# Reading a Binder Interface on a Bacterial Sorting Domain

The surface covered here belongs to a T9SS type A sorting domain-containing protein from Chitinophagaceae; the chain shown may be only one domain of it. Such domains mark proteins for export by the type IX secretion system.

Target sequence: MKKLYITLILILTLTCGSFAQRVYSSNNAIEVMVKIIRFYPNPATSVINFEFEAVDKSYTFQIYNFLGKKMADEPIANNKLSYNLENYYRGLYIFQVRDKGGNIVESGKFQVVK

The binder lies across strands and loops of mixed character. Target Phe66 and Leu67 offer a greasy patch beside Gly68, and Leu92 and Ile94 add more hydrophobic surface. Arg90 and Lys109 bring positive charge, while Ser107, Gly108 and Gln111 line another edge. Exposed backbone around Phe66 and Arg90 can also accept or donate hydrogen bonds.

The binder is a 69-residue helical miniprotein.

Starting binder: ESLAEKFRKRFRERVKSPEKRKLINELFKRKAGKKVEELSDEDIKKRYKVPLYDEDFDAIIDQALEQIQ

Computed backbone of the complex, before any changes:
Amino acid sequence: MKKLYITLILILTLTCGSFAQRVYSSNNAIEVMVKIIRFYPNPATSVINFEFEAVDKSYTFQIYNFLGKKMADEPIANNKLSYNLENYYRGLYIFQVRDKGGNIVESGKFQVVK
Amino acid sequence: ESLAEKFRKRFRERVKSPEKRKLINELFKRKAGKKVEELSDEDIKKRYKVPLYDEDFDAIIDQALEQIQ
């Protein structure tokens, strides 16, 4: 009984949002997962690319400079977003993915070298 | 050593001039709300929201040095 119930919950969390996926979706340390697959190059010179696991326009993507100034803010309307870095100074930048409620679900950093 | 202590330590190590230290602290106060010397661990975590290591603090400080030129 208990093992069958737990097994069904694990299986169905992939297909049905009515199960307590949040109860069993505490992924371990890596991960991760679901948001940015990769970003490259890092360090970046003239362009940086972000690849997303899924497209969802209710999610937004932001880039901030080292003082917290927003450099980019747009919905995740494609599974790959690319940014020309011509107007970026060299240095450290922070990126964030936010859900529909504005909650940060992923953050990272990249460097621009010139 | 806390994040704030590490940041301040790296700041003092990389910026020797009292005048430049003052200018960078004023830049941070003006643009980010607090001087480097005033940042707490919580301030750093909230602002950057990613793990920061020594090289990241060094990069932030070097960017600030370039910007006050």

Its helix 2 sets Leu27, Phe28 and Lys31 against the Phe66–Leu67 patch. A loop carrying Tyr48, Val50 and Pro51 reaches Ile94 and the Ser107–Lys109 stretch, and helix 4 supplies Asp56, Ile60, Gln63, Ala64 and Glu66. No laboratory measurement enters these notes: the structures and the binding outcomes are all computed predictions. Each step is compared with the baseline, the best design so far.

## 1. Y48F

Tyr48 sits in the binder's loop before helix 4. Its side chain hydrogen-bonds to the backbone of target Phe66 and lies against Phe66 and Ile94. The substitution removes only the hydroxyl and keeps the aromatic ring.

Y48F: a worse binder, by prediction. The baseline stays. The model finds no dependable placement for the variant, so its new contacts cannot be read. A likely reason is the lost hydroxyl, since phenylalanine cannot make that hydrogen bond.

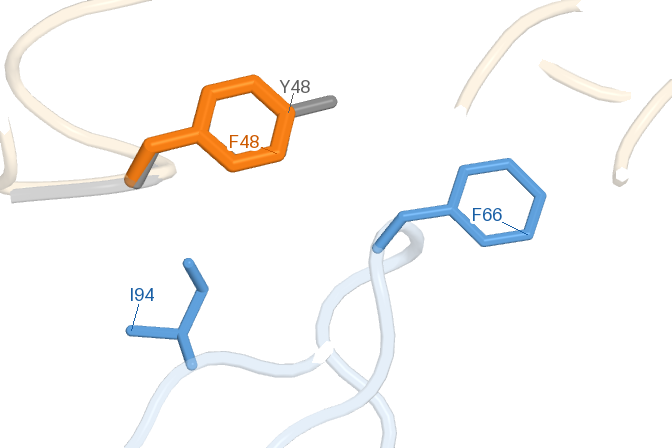
Close-up of Y48F beside target Phe66 and Ile94, with the old side chain gray, the new one orange and the target's residues blue. Throughout, dashed lines are the polar contacts of just the one model drawn; the description keeps to bonds found in a majority of the models.

## 2. K31H/A32S/R47M/Y48I

Four substitutions arrive together. In helix 2, Lys31 packs against target Leu67 and Ala32 only grazes it. Arg47, at the end of helix 3, lightly touches Phe66 and Leu67. Tyr48 makes the contacts described in step 1.

The interface with the target after K31H/A32S/R47M/Y48I is plausibly less stable, according to the prediction, and the baseline stands. Again no trustworthy pose emerges. Isoleucine has neither tyrosine's ring nor its hydroxyl, which may contribute, but the four changes cannot be separated.

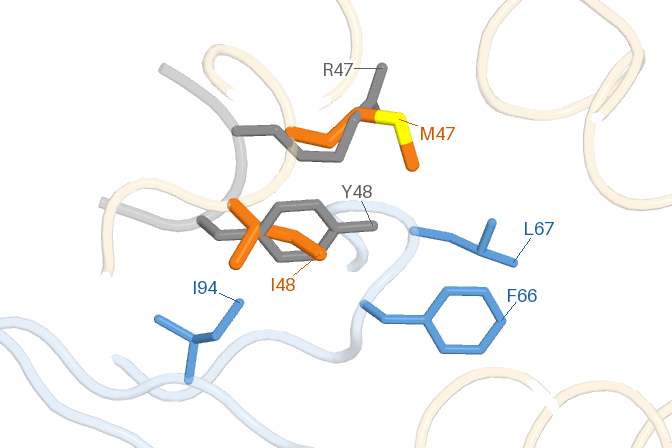
Close-up of Y48I and R47M near target Phe66, Leu67 and Ile94.

## 3. S40T/L52I/E66Q

Ser40, in a loop, has no lasting contact with the target. Leu52, in the loop before helix 4, skims Lys109. Glu66, on helix 4, packs against target Arg90 and forms a salt bridge with it; glutamine is similar in size but uncharged.

The S40T/L52I/E66Q variant's affinity for the target is estimated to be lower than that of the running best, so the baseline is kept. Gln66 now lies against Tyr89 and Arg90 and hydrogen-bonds to the backbone of Arg90, while Gln63 gains packing on Tyr93. Losing the charge pair with Arg90 may outweigh these gains, though the substitutions were not tested apart.

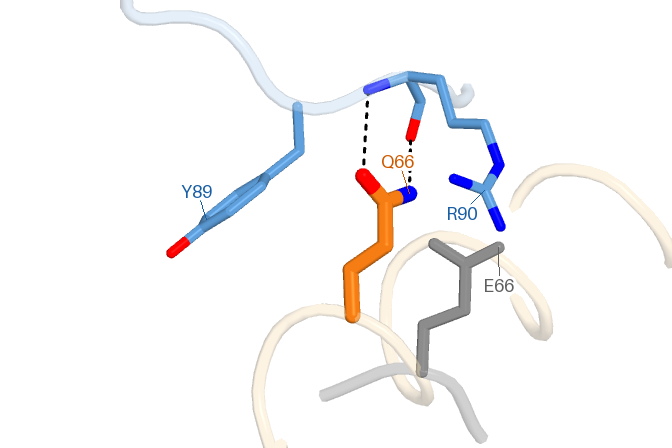
Close-up of E66Q beside target Tyr89 and Arg90.

## 4. Q63K

Gln63, on helix 4, packs on target Phe66 and Gly91, and its side chain hydrogen-bonds to the backbone of Arg90 and Leu92. Lysine is longer and positively charged.

The Q63K variant of the binder loses affinity, and the predicted loss is large. The baseline is unchanged. No reliable pose is available to show what Lys63 touches. One plausible reason is charge: the new lysine would arrive close to target Arg90, which is also positive.

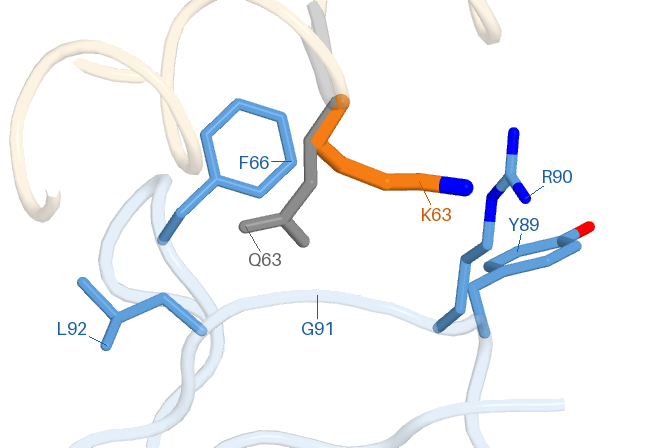
Close-up of Q63K, with the variant laid onto the earlier design's pose, near target Phe66, Tyr89, Arg90, Gly91 and Leu92.

## 5. V50N

Val50, in the loop before helix 4, packs against target Ser107, Gly108 and Lys109. Asparagine is of comparable size but polar.

V50N: a much worse binder, by prediction. The baseline remains in place. The variant's position is too uncertain for its contacts to be described. The inference is that a polar side chain gives up the hydrophobic packing valine provides here.

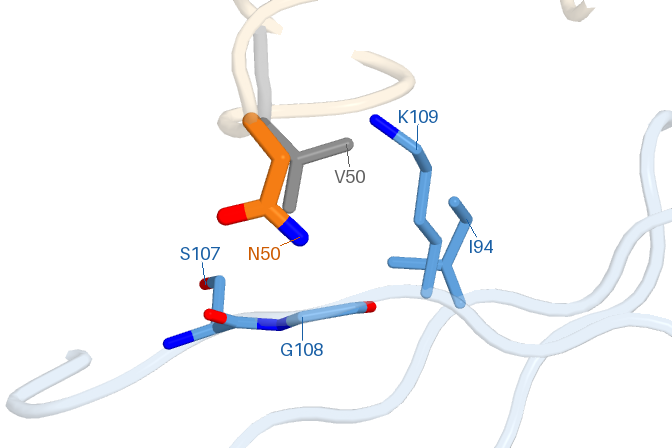
Close-up of V50N, with the variant laid onto the earlier design's pose, near target Ile94, Ser107, Gly108 and Lys109.

## 6. Q63N

This step returns to Gln63 and its contacts with Phe66, Gly91 and the backbone of Arg90 and Leu92. Asparagine keeps the same amide group on a side chain one carbon shorter.

The interface with the target after Q63N is plausibly less stable, as modelled, and the baseline carries on. The pose is again unreliable. Since the chemistry is conserved, the shorter reach is the likeliest explanation.

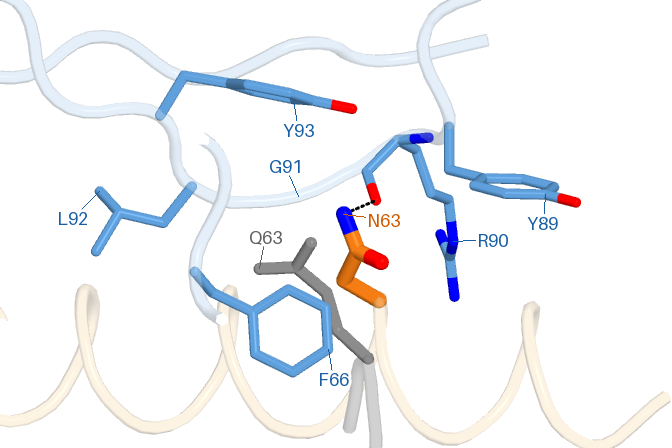
Close-up of Q63N near target Phe66, Tyr89, Arg90, Gly91, Leu92 and Tyr93.

## 7. A32P/L52V/D56N

Ala32 in helix 2 grazes target Leu67, and Leu52 skims Lys109. Asp56, on helix 4, packs on Lys109 and forms a salt bridge with it. Asparagine is nearly the same size as aspartate but neutral.

The A32P/L52V/D56N variant's affinity for the target is estimated to be far lower than that of the running best. The baseline does not move. No contacts can be read with confidence. Proline within a helix and the lost charge opposite Lys109 are both plausible causes, and this step cannot divide the blame.

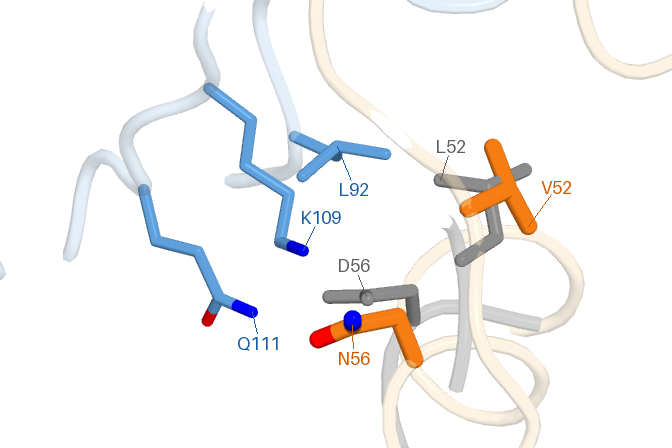
Close-up of D56N and L52V, with the variant laid onto the earlier design's pose, near target Leu92, Lys109 and Gln111.

## 8. A32Q/Y53Q/E66R

Ala32 is the same lightly placed helix 2 residue. Tyr53, at the end of the loop, only brushes target Lys109. Glu66 holds its salt bridge with Arg90, and arginine reverses that charge.

The A32Q/Y53Q/E66R variant of the binder gains affinity, by prediction, and becomes the new baseline. Gln32 packs on Leu67 and hydrogen-bonds to the backbone of Phe66. Arg66 hydrogen-bonds to the backbone of Arg90 despite the like charges, Gln53 still only brushes Lys109, and Asp56 gains packing on Leu92. The new contacts of Gln32 may help, but the credit belongs to the group.

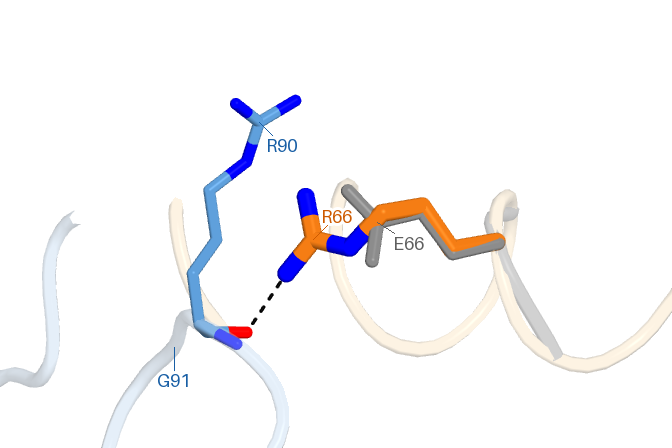
Close-up of E66R, with the old binder laid onto the new pose, near target Arg90 and Gly91.

## 9. Q32M/Y48F/R66Q

All three residues touch the target in the new baseline. Gln32 bonds to the backbone of Phe66 and packs on Leu67, Tyr48 bonds to the same backbone and packs on Phe66 and Ile94, and Arg66 packs on and bonds to the backbone of Arg90.

Q32M/Y48F/R66Q: a worse binder, by prediction. The step 8 design remains the baseline. Phe48 keeps its packing, but Met32 finds no steady partner. Gln66 holds the backbone bond and adds packing on Tyr89, and Ala59 gains Gly91, while Phe28 loses Leu67. The missing hydrogen bonds at 32 and 48 are a likely shared cause.

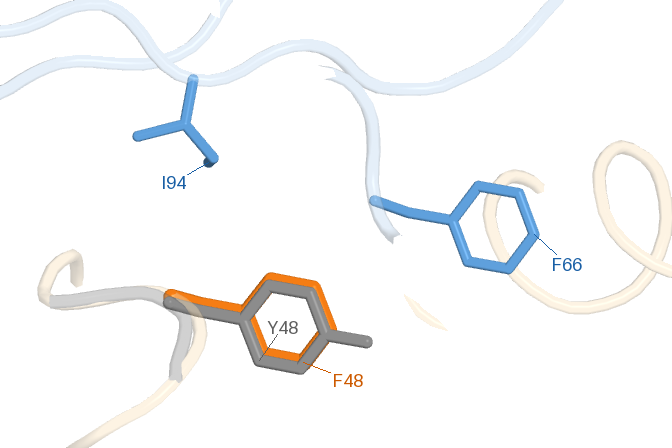
Close-up of Y48F near target Phe66 and Ile94.

## 10. Y48F/P51K/L52I

Tyr48 has the contacts just described. Pro51 hydrogen-bonds to target Lys109 through its own backbone, and Leu52 brushes Leu92 and Lys109.

The interface with the target after Y48F/P51K/L52I is plausibly less stable, again as a prediction, and the baseline holds. Lys51 keeps the backbone bond, Ile52 now packs on Phe66, and Lys49 and Ala59 gain contacts. Against this, Tyr48's hydrogen bond goes, as do Arg66's bond to the backbone of Arg90 and the packing of Gln32 on Leu67 and of Ala64 on Phe66. The lost polar contacts may matter most, but the group hides each share.

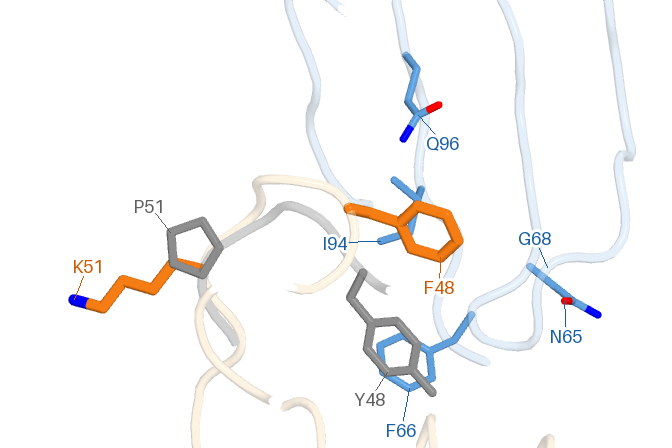
Close-up of Y48F and P51K near target Asn65, Phe66, Gly68, Ile94 and Gln96.

## 11. L27F/R47E/V50L

Leu27, on helix 2, packs on target Leu67. Arg47 lightly touches Leu67 and Gly68, and Val50 covers Ser107, Gly108 and Lys109. The substitutions enlarge two hydrophobic residues and reverse one charge.

The L27F/R47E/V50L variant's affinity for the target is estimated to be far lower than that of the running best, so the baseline stays. No placement is convincing enough to interpret. Larger side chains may fit poorly at 27 and 50, but that is only a guess for a combined change.

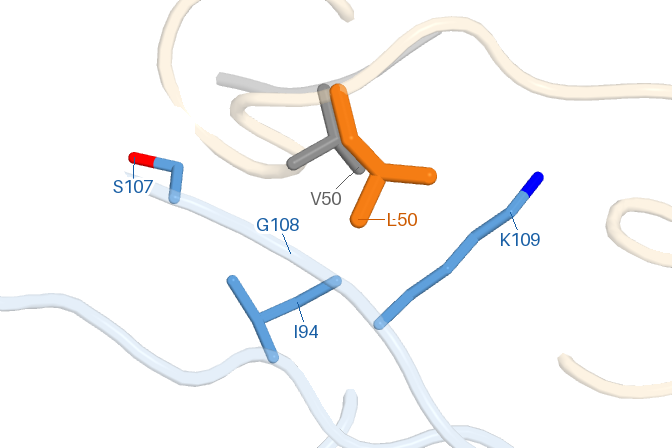
Close-up of V50L, with the variant laid onto the earlier design's pose, near target Ile94, Ser107, Gly108 and Lys109.

## 12. Y48F

The hydroxyl of Tyr48 is now removed alone from the step 8 baseline, where its side chain bonds to the backbone of Phe66 and packs on Phe66 and Ile94.

The Y48F variant of the binder loses affinity, by prediction, and the baseline is retained. Phe48 packs on Ile94 only, and Phe28 loses Leu67, although the backbone of Lys49 gains a bond to Ser107. As in step 1, the lost side-chain hydrogen bond is the natural suspect.

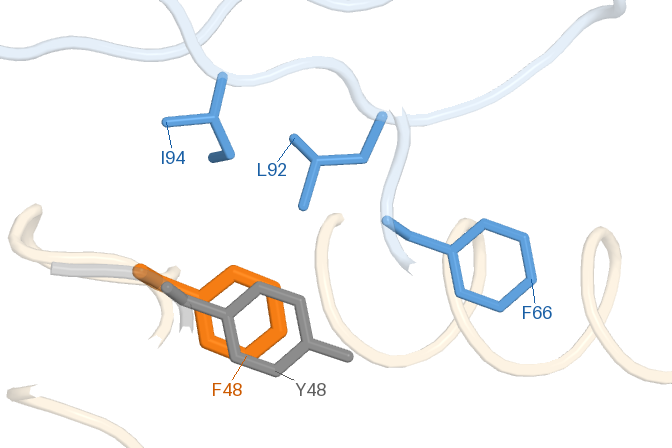
Close-up of Y48F near target Phe66, Leu92 and Ile94.

## 13. Q32L/L52I/R66Q/Q67E

Gln32 bonds to the backbone of Phe66 and packs on Leu67. Leu52 brushes Leu92 and Lys109, Arg66 sits on Arg90, and Gln67, near the end of helix 4, grazes Phe66 and Leu67.

Q32L/L52I/R66Q/Q67E: a much better binder, by prediction, and the new baseline. Leu32 and Ile52 both pack on Phe66, Gln66 on Tyr89, and Glu67 on Leu67. Tyr48 now hydrogen-bonds to the backbone of Gly68, the backbone of Glu55 bonds to Gln111, and Ala59 reaches Gly91. Some packing by Lys49, Gln63 and Ala64 is lost. More hydrophobic cover over Phe66 is a reasonable explanation, with the credit shared.

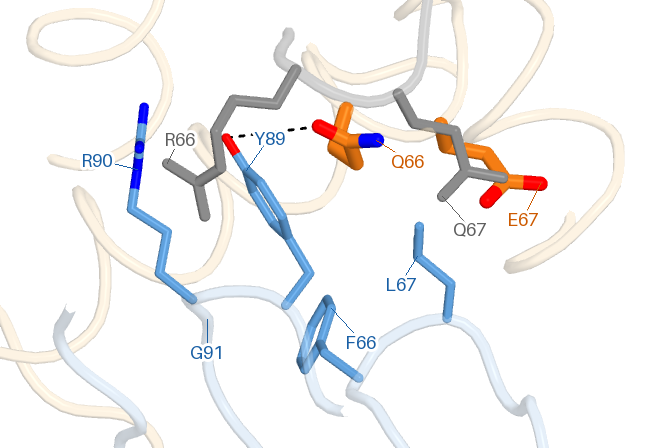
Close-up of R66Q and Q67E near target Phe66, Leu67, Tyr89, Arg90 and Gly91.

## 14. K49D

Lys49, in the loop beside Tyr48, barely meets target Ser107. Aspartate is shorter and swaps positive charge for negative.

The interface with the target after K49D is plausibly more stable, as computed, and this design becomes the baseline. Asp49 touches Ser107 as lightly as lysine did, so the contacts do not explain the gain. Negative charge may simply suit a surface containing Arg98 and Lys109.

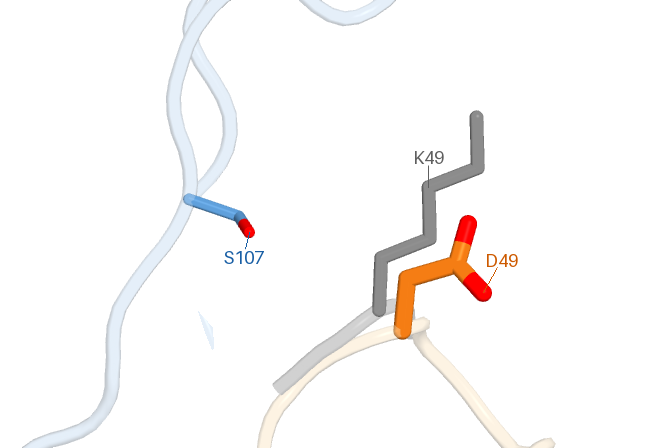
Close-up of K49D near target Ser107.

## 15. A59D

Ala59, on helix 4, packs snugly on target Gly91, Leu92 and Gln111. Aspartate is larger and charged.

The A59D variant's affinity for the target is estimated to be far lower than that of the running best, leaving the baseline as it was. Asp59 keeps the packing and even gains a hydrogen bond to Gln111, and Tyr48 gains a backbone bond to Gln96. However, Glu55 and Asp56 lose their bonds to Gln111, and Asp62 loses its packing on Arg90. The larger, charged side chain probably disturbs its neighbors.

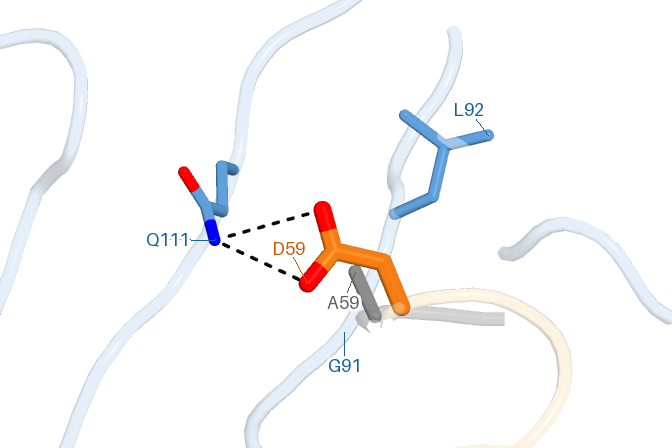
Close-up of A59D near target Gly91, Leu92 and Gln111.

## 16. L32A/Q53Y/Q63G/Q66E

Leu32 packs on target Phe66, Gln53 brushes Lys109, and Gln66 packs on Tyr89. Gln63 packs on Asn65 and Gly91 and hydrogen-bonds to Tyr93 and to the backbone of Phe66 and Leu92.

The L32A/Q53Y/Q63G/Q66E variant of the binder loses affinity, with a large predicted drop. The baseline is not replaced. Glu66 gains a salt bridge with Arg90, but Ala32 has no steady contact and Gly63 only skims Arg90 and Gly91. Tyr53 is no closer than Gln53, and Glu55 and Asp56 also lose contacts. Glycine has no side chain to replace glutamine's bonds, a probable factor within the group.

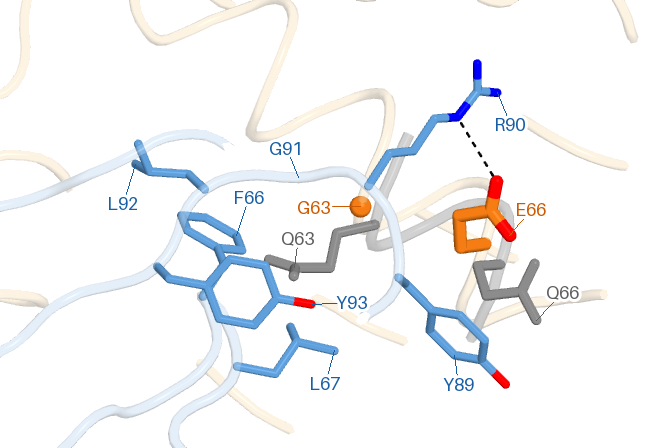
Close-up of Q63G and Q66E near target Phe66, Leu67, Tyr89, Arg90, Gly91, Leu92 and Tyr93.

## The design that stands at the end

The best design is the one from step 14, predicted to bind far better than the starting binder. It differs by K49D, A32L, L52I, Y53Q, E66Q and Q67E.

Final binder: ESLAEKFRKRFRERVKSPEKRKLINELFKRKLGKKVEELSDEDIKKRYDVPIQDEDFDAIIDQALQEIQ

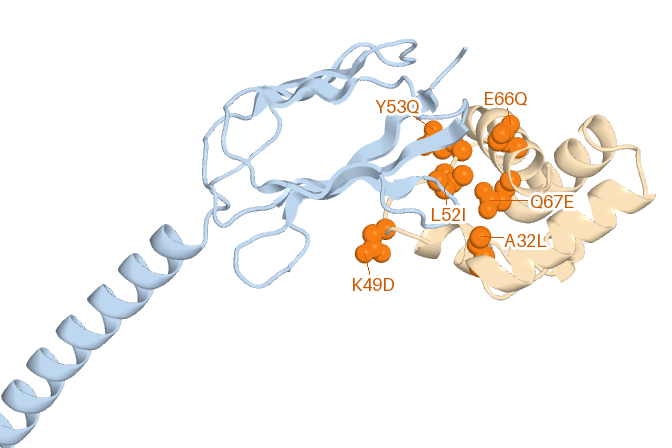
The whole final complex, with the target pale blue, the binder pale orange, and the side chains that differ from the start shown as orange spheres.

## What this target wants from a binder

The predictions favor a hydrophobic helix 2 face over target Phe66 and Leu67, built from Leu27, Phe28 and Leu32. Position 32 is subtle: glutamine and leucine both came in improving groups, while serine, proline, methionine and alanine came in losing ones.

Position 48 favors tyrosine. Phenylalanine alone is worse in two different baselines, so the hydroxyl seems to matter. Position 50 favors valine: asparagine alone is far worse, and leucine fell in a losing group. Position 63 favors glutamine, whose length and neutral amide are matched by neither lysine nor asparagine.

Position 59 calls for something small, as alanine is, and aspartate there is strongly disfavored. Acidic residues look useful opposite Lys109, where Asp56 forms a salt bridge, and Asp49 helps for reasons its contacts do not show. Position 66 remains unsettled: glutamine appears in both winning and losing groups, and a salt bridge from glutamate does not guarantee a better result.

What to avoid, on these predictions, is positive charge at 63, polarity at 50, bulk or charge at 59, and trading away the tyrosine hydroxyl at 48.